# A minibinder for a Fic protein surface with nonpolar and charged faces

This site asks a binder to cover a nonpolar helical surface while accommodating the charges on either side, acidic along one edge and basic along another. Burying the nonpolar side chains can pay well, but any charge shielded from water along with them needs a partner. The target is a Fic family protein, or possibly one domain of it, from a Candidatus Woesearchaeota archaeon, and the binder is an 82-residue helical miniprotein. All structures and binding effects here are predictions, and none is measured.

Target sequence: MLTKQDIIEVNKEFDKGRIVNEGSLDFAISSVRKTKDWVTQLAYILRAIIVDHVFEEGNKRTAAALFVGYCKVHKRAYDNYKLELLIRDLILKNITDIAEIRTRIKDAIV

Starting binder: MLTQDEVIDTIVEMVEEKGKNAKEVFEELAEMIRSGEIDPKEVDIRPLMAAVRILLAMFGRPSPEERKEVAELSKEFREEFG

A model of the two together, with the target as the first chain:
């Protein structure tokens, strides 16, 4: 299971790992620990990173890397174009509802 | 020559199927770059380093010491090939 530090270290591949919204990251990690459903886990992580803007920089690339990692671990192919749409739409439409984020994640999975 | 996604799939095989540790994964990726199997002009190194970290964390259940080692190896890899 990914830890808070693991997510920070993923951002360090793209930027500095600097958190500007620690509360949202902490809530996402707490929520991930409460479910075994990996799509729900990923939905909480993407909401924190993209919608709540957890890191100073590199949020899109961090979120994309985590999406790909979850898909690889769970043996699911994904559509790269739909992944880009998912990230764009989360930002532009300010989507906070986990059920809707889950649906959009599932739409990007092949 | 391998695509970005094919390299990530190779990392999955190394970690999940072959049980390789961080040092082995990074050494094999380095060898693949030096041999021409991976072209760093066509494959973005930073998403690869992120993938290694995620996959080792999720498949490998690394100790705190191993997590620190992964960070050091990733930095060295970026310095050489990034």
């Amino acid at each position: 299971m990914l830890t808070k530090q693991d997510i920070i270290e993923v951002n360090k591949e793209f930027d500095k790992g600097r958190i500007v919204n620690e509360g949202s990251l902490d809530f996402a990690i707490s929520s991930v620990r409460k479910t075994k459903d990996w799509v729900t886990q990923l939905a909480y992580i993407l909401r924190a990173i993209i919608v709540d803007h957890v890191f100073e920089e590199g949020n899109k690339r961090t979120a994309a890397a985590l999406f790909v990692g979850y898909c690889k671990v769970h043996k699911r192919a994904y559509d790269n174009y739909k992944l880009e749409l998912l990230i764009r739409d989360l930002i532009l439409k300010n989507i906070t509802d986990i059920a809707e984020i889950r649906t959009r994640i599932k739409d990007a999975i092949v | 020559m391998l695509t970005q996604d094919e390299v990530i799939d190779t990392i999955v095989e190394m970690v999940e199927e072959k049980g390789k540790n961080a040092k082995e994964v990074f050494e094999e990726l380095a060898e693949m770059i030096r041999s021409g199997e991976i072209d760093p002009k066509e494959v973005d190194i930073r998403p690869l380093m992120a993938a290694v970290r995620i996959l080792l964390a999720m498949f490998g259940r690394p100790s705190p010491e191993e997590r620190k080692e992964v960070a050091e190896l990733s930095k060295e890899f970026r310095e050489e090939f990034g």

Binder helix 3 lies across the target's V10, F14, A65, L66, G69, Y70 and V73. Helix 1 faces target K72 and K75, helix 4 faces target D6 and E13, and a binder loop reaches target R61. Each design mutates the current lead and is compared with it.

## Helix 2 and the patch at target V73

In a word, the prediction for A30->R is better. Neither alanine nor arginine at this helix 2 position makes lasting contact with the target. Elsewhere, binder R46 gains a hydrogen bond to the backbone of target E13, but the contacts do not show how the mutation would cause that. This design becomes the current lead.

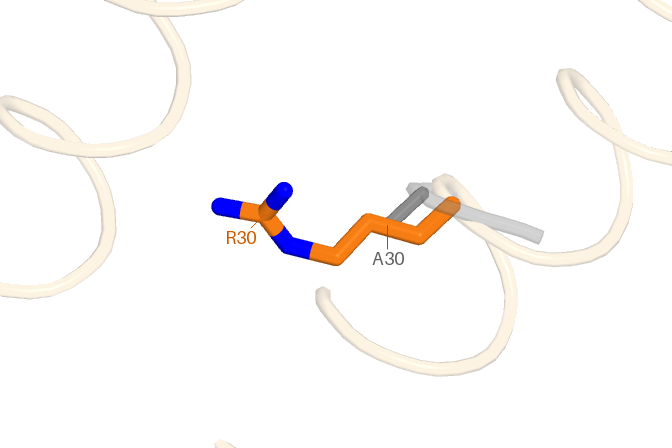
A30->R, with no target residue near enough to draw; close-ups show the old side chain in gray, the new in orange and target residues in blue. Throughout, dashed lines are the polar contacts of just the one model drawn; the description keeps to bonds found in a majority of the models.

The binder with M58->K is predicted to fall far short of the current lead. On helix 3, methionine nestles among target L2, Y70 and V73, whereas lysine leaves them for target H74. The pose shifts, and binder P47 and A50 both lose target F14. The likely cause is the cost of burying a charge in a nonpolar patch. M58 stays.

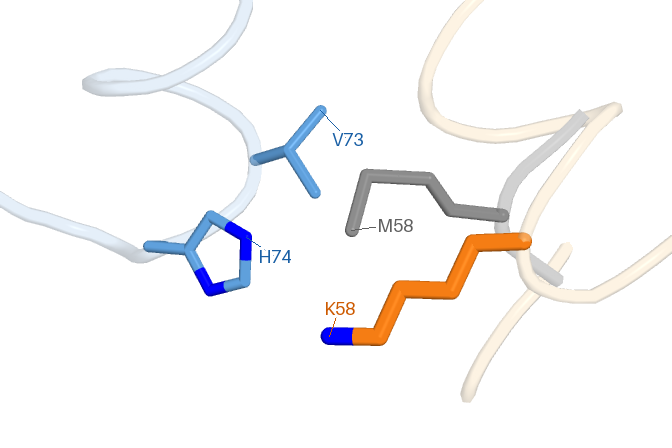
M58->K near target V73 and H74, with the old binder superimposed on the new pose.

## Around target E13 and F14

With R78->E installed, the binder is expected to be far inferior. The helix 4 arginine forms a salt bridge with target E13, and glutamate puts a negative charge beside that same carboxylate. Binder R46 also loses its backbone hydrogen bond to E13, and binder R53 no longer rests against it. Attraction has probably become repulsion, and the reversal is dropped.

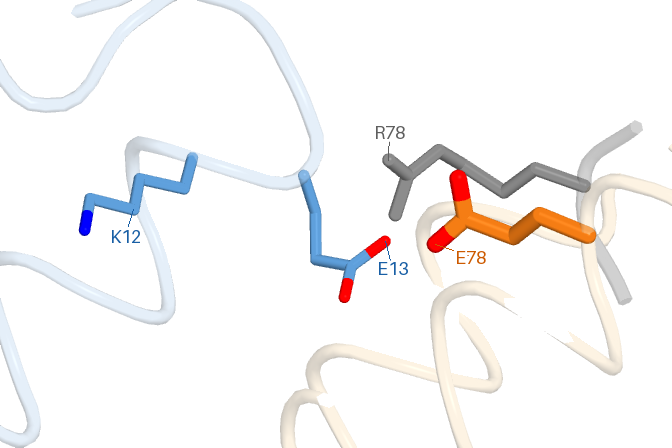
R78->E beside target K12 and E13.

The computed verdict on R46->K/L55->V/F59->W, all in helix 3, is worse. Lysine keeps the contact with target F14 but lacks the hydrogen bond to the target E13 backbone and lies near the positive target R61. L55 only grazes target G69, K72 and V73, and valine grazes V73 alone. Tryptophan, like phenylalanine, leans on target V73. The loss cannot be pinned on one mutation, and none is kept.

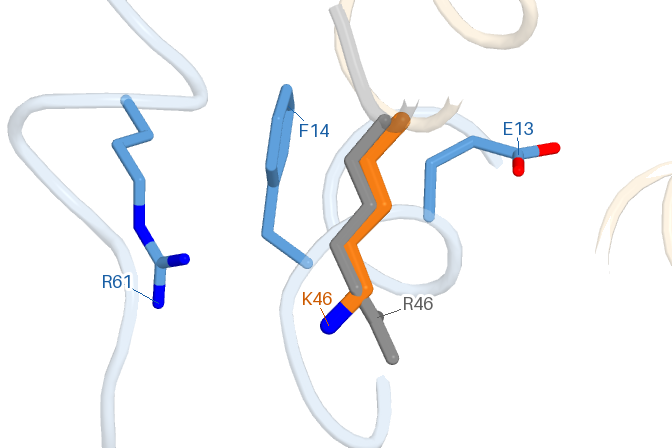
R46->K with target E13, F14 and R61.

The binder with A50->K underperforms the current lead by a wide predicted margin. The alanine's methyl group, on helix 3, sits against target E13 and F14. With lysine, the complex cannot be modelled reliably, so there are no new contacts to interpret. A long, charged side chain plausibly has no room here, and it is discarded.

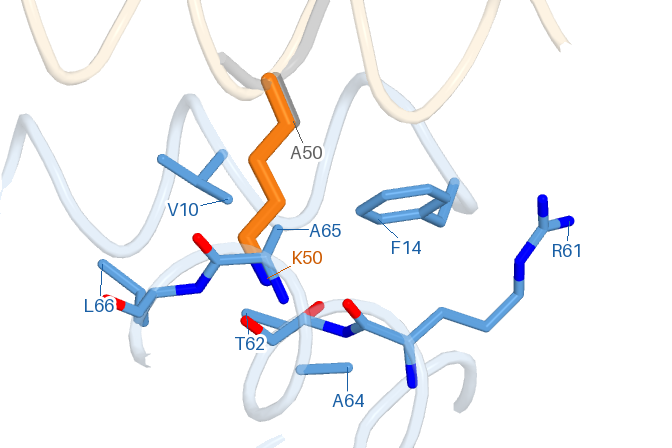
A50->K, overlaid on the earlier design's pose, among target V10, F14, R61, T62, A64, A65 and L66.

With A50->S, the modelled binder is also far inferior. Serine only brushes target V10, E13, F14 and A65. Binder R46 loses its hydrogen bond to the target E13 backbone, and binder R53 its salt bridge to target E9. Serine is hardly larger than alanine, so polarity probably matters too: a sheltered hydroxyl gives up water and needs a replacement partner. Alanine remains.

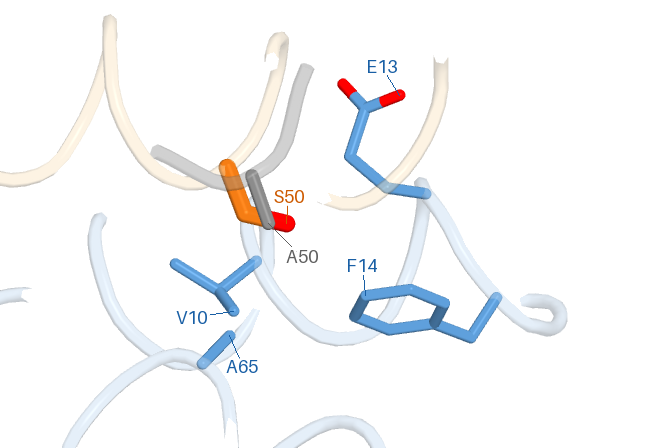
A50->S with target V10, E13, F14 and A65.

## Helix 1 and the target's lysines

D5->S comes out neutral in the prediction. The aspartate's salt bridge to target K72 becomes a serine hydrogen bond, and binder V12 slips off that lysine. Binder D9 still pairs with K72, which may make a second negative charge dispensable. The current lead is unchanged.

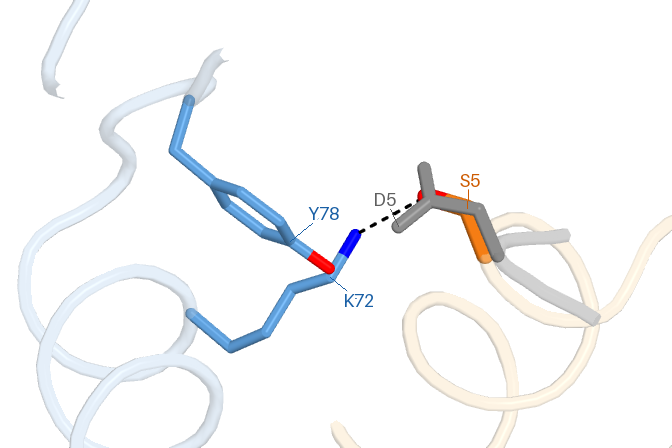
D5->S near target K72 and Y78.

The binder with D5->E/V12->T/R78->F is predicted to trail the current lead badly. Glutamate keeps the salt bridge to target K72 and also lies against target Y78, hydrogen bonding to it. Threonine makes only slight contact with target K72, where valine sat firmly. On helix 4, phenylalanine gives up the salt bridge to target E13 and finds no lasting partner. That loss is a reasonable suspect given R78->E, though it is not isolated here. All three are dropped.

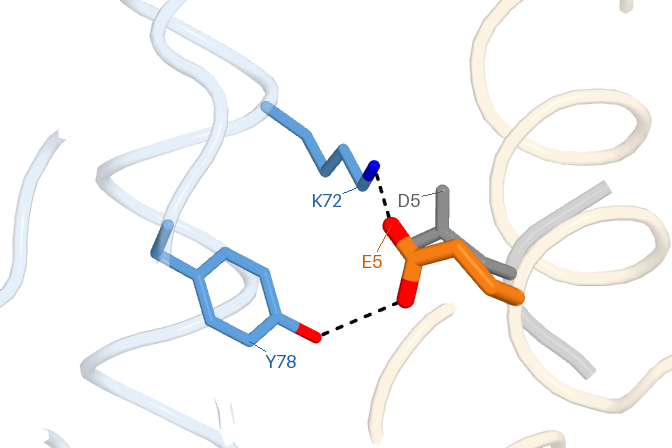
D5->E with target K72 and Y78.

With E16->Y in place, the binder is expected to be inferior. Glutamate forms a salt bridge with target K75, while tyrosine simply lies against it. No other contact changes, which suggests that an aromatic ring does not repay the lost charge pairing. E16 stays.

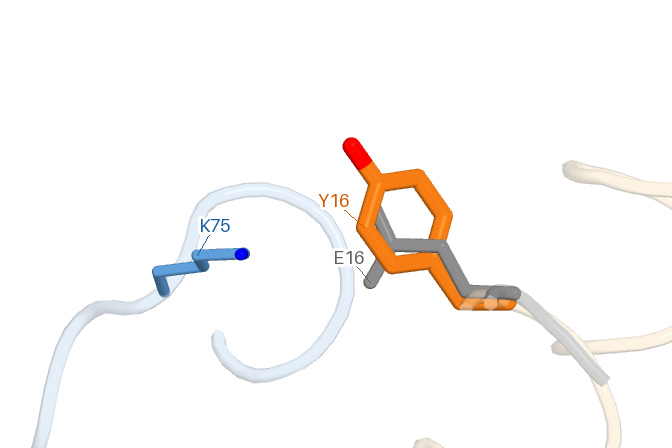
E16->Y beside target K75.

## Along helix 3

The prediction for E16->W/R46->Y/R53->V is far worse. Tryptophan on helix 1 touches target K75 without the salt bridge. Tyrosine keeps target F14 but loses the hydrogen bond to the target E13 backbone. R53 lies along target E9 and E13 and pairs with both, whereas the short, uncharged valine scarcely reaches the acidic edge. These polar losses may add up, but their shares are unknown, and the set is rejected.

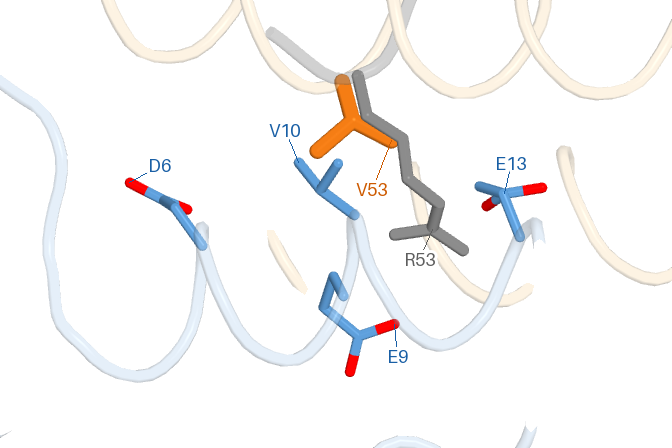
R53->V facing target D6, E9, V10 and E13.

The binder with P47->E/M49->G/M58->L is predicted to outbind the current lead. Glutamate retains proline's contact with target F14, and glycine all but gives up methionine's contact with target E13. Leucine keeps target Y70 and V73 covered with a nonpolar side chain, though it no longer reaches target L2. Meanwhile, binder R46 settles against target E13, and binder R53 moves its charge pairing from target E9 and E13 to D6. No single mutation can be credited, and all three enter the new current lead.

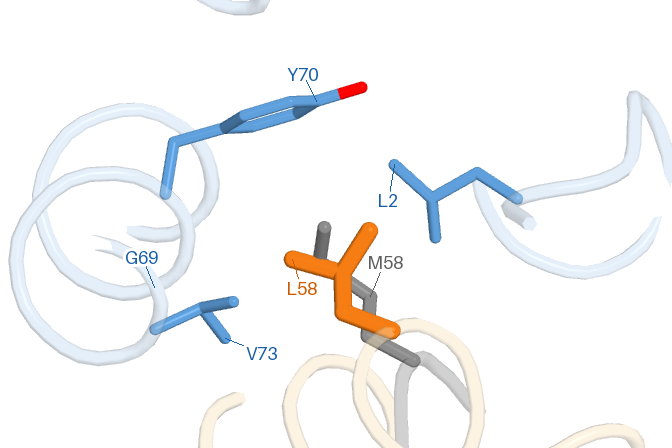
M58->L with target L2, G69, Y70 and V73.

With F59->I installed, the binder is computed to be about equivalent. Isoleucine rests on target V73 just as phenylalanine does, so this contact seems to need no aromatic ring. The current lead keeps F59.

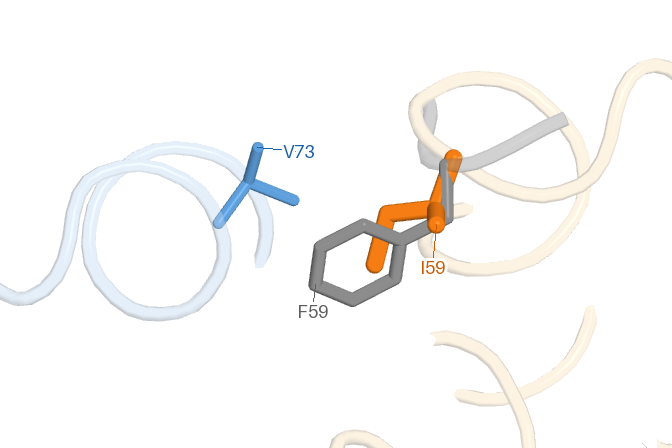
F59->I against target V73.

Neutral also sums up the prediction for E47->F. Phenylalanine keeps the contact with target F14 and extends to target A64, A65 and V68. The added nonpolar contact brings no clear gain, for reasons the contacts do not reveal, and it is not adopted.

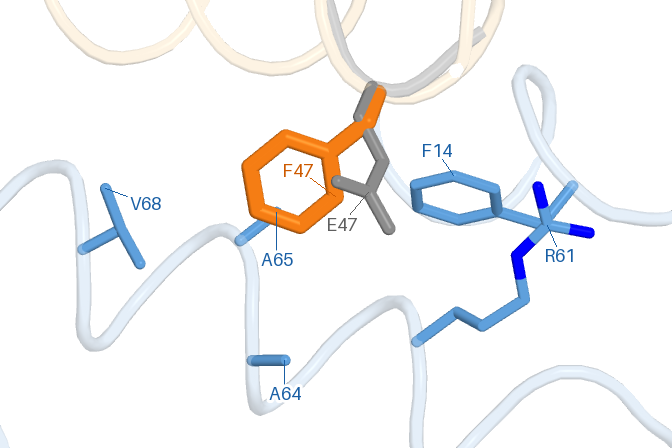
E47->F among target F14, R61, A64, A65 and V68.

The binder with E47->V is expected to roughly match the current lead. Valine also meets target F14, while binder R78 loosens its fit against target E13 but keeps the salt bridge. Since glutamate, phenylalanine and valine fare alike, position 47 appears permissive. E47 stays.

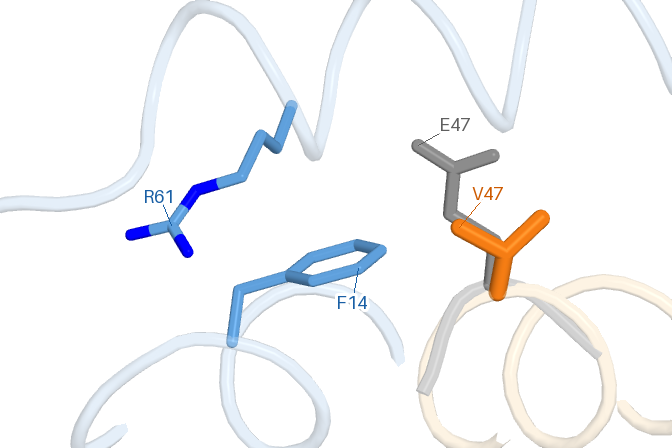
E47->V near target F14 and R61.

## Helix 4 and the approach to helix 3

With R67->Y, the modelled binder is inferior. The helix 4 arginine forms a salt bridge with target D6 and a hydrogen bond to the backbone of target M1. Tyrosine instead hydrogen bonds to target T3 and D6 and lies along target Q5, D6 and E9. Binder R53 also leaves D6, returning to target E9 and E13. The new contacts apparently cannot make up for the lost charge pairing at D6, so R67 is retained.

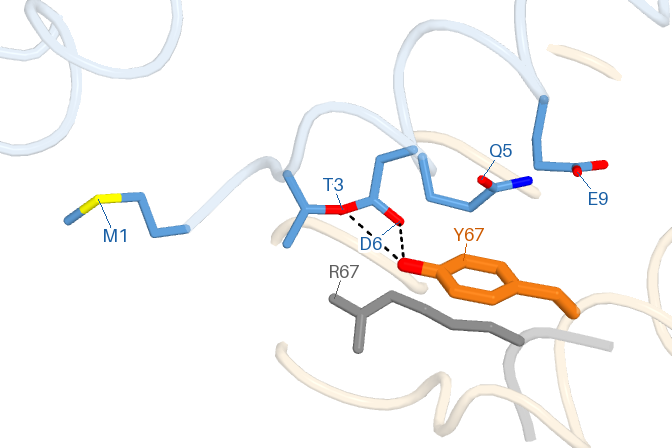
R67->Y with target M1, T3, Q5, D6 and E9.

The computed verdict on R46->K/A50->Q/L58->M is far worse. In the current lead, R46 and A50 sit against target E13 and F14, and L58 against target Y70 and V73. The mutant has no trustworthy placement on the target. Methionine at 58 served in earlier leads, while the other replacements of A50 fare badly, so glutamine is the likeliest cause, though this is unproven. Nothing carries forward.

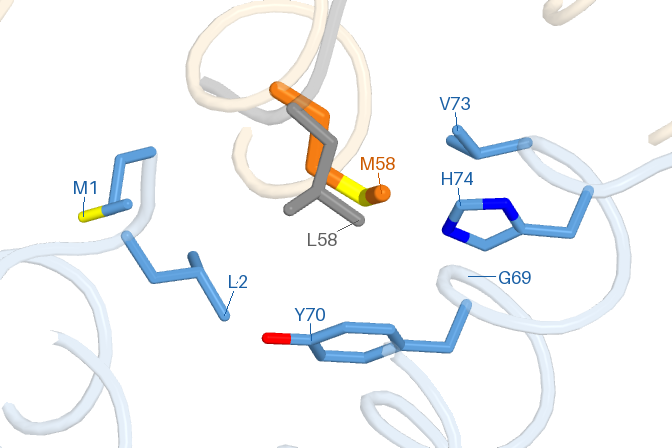
L58->M, overlaid on the earlier design's pose, with target M1, L2, G69, Y70, V73 and H74.

The binder with R46->G is predicted to perform about as well as the current lead. Glycine, early in helix 3, loses the hydrogen bond to the target E13 backbone and nearly all contact with target E13 and F14. The arginine therefore seems dispensable in this lead, which cautions against blaming position 46 for the combined designs that changed it. The lead keeps R46.

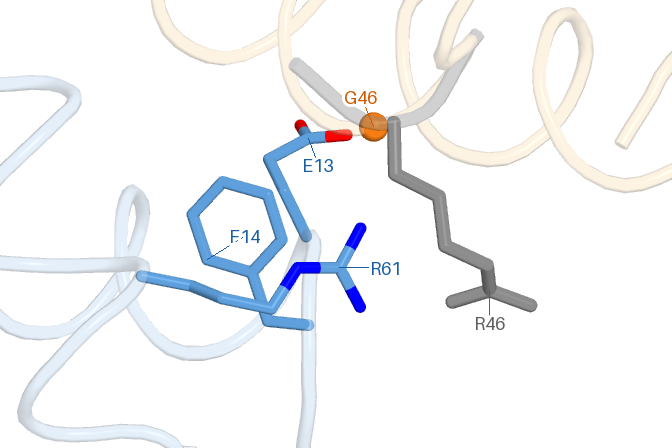
R46->G near target E13, F14 and R61.

With D44->W installed, the binder is expected to be about equivalent. The loop aspartate forms a salt bridge with target R61, and tryptophan makes no lasting target contact. Binder E47 takes over the pairing with R61, which may offset the loss. The mutation is not carried forward.

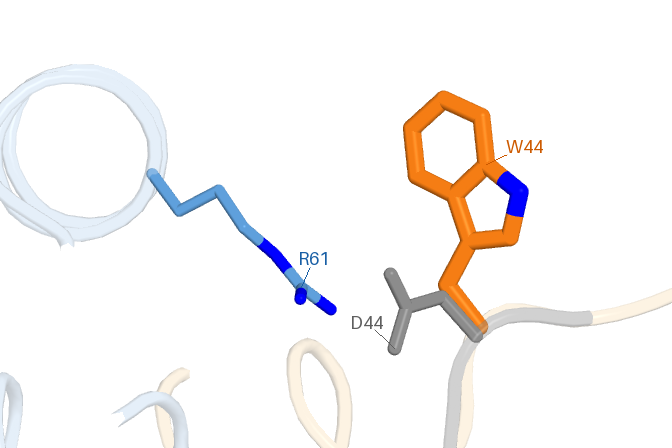
D44->W near target R61.

## What this target wants

The best design carries A30->R/P47->E/M49->G/M58->L. It is predicted to bind far better than the starting binder, with a confidently modelled interface.

Final binder: MLTQDEVIDTIVEMVEEKGKNAKEVFEELREMIRSGEIDPKEVDIRELGAAVRILLALFGRPSPEERKEVAELSKEFREEFG

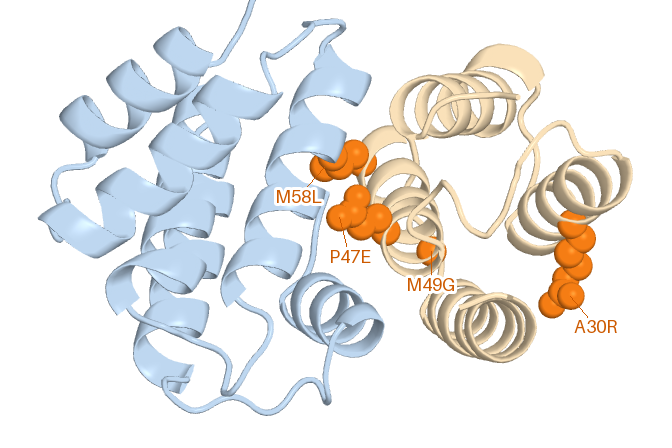
The final complex, with the target in pale blue, the binder in pale orange and side chains that differ from the start as orange spheres.

The predictions favor a nonpolar center on binder helix 3. Position 50 needs to be small and nonpolar against target E13 and F14, and alanine is preferred over every replacement tried. Position 58 suits leucine or methionine over target Y70 and V73, and position 59 accepts phenylalanine or isoleucine. Binder I54 contacts target V10, A65, L66 and G69 but is never mutated, so its importance is inferred from the structure alone.

Around that center, the predictions favor complementary charges: binder R78 for target E13, binder R67 for target D6 and binder E16 for target K75. Binder R53 also serves the acidic edge, although it is changed only in combination. Binder positions 5, 44, 46 and 47 offer more freedom, at least one at a time.

The changes to avoid, as modelled, are bulk or polarity at binder position 50, lysine at 58, a negative charge at 78, and aromatic rings in place of the salt bridges at 16 and 67.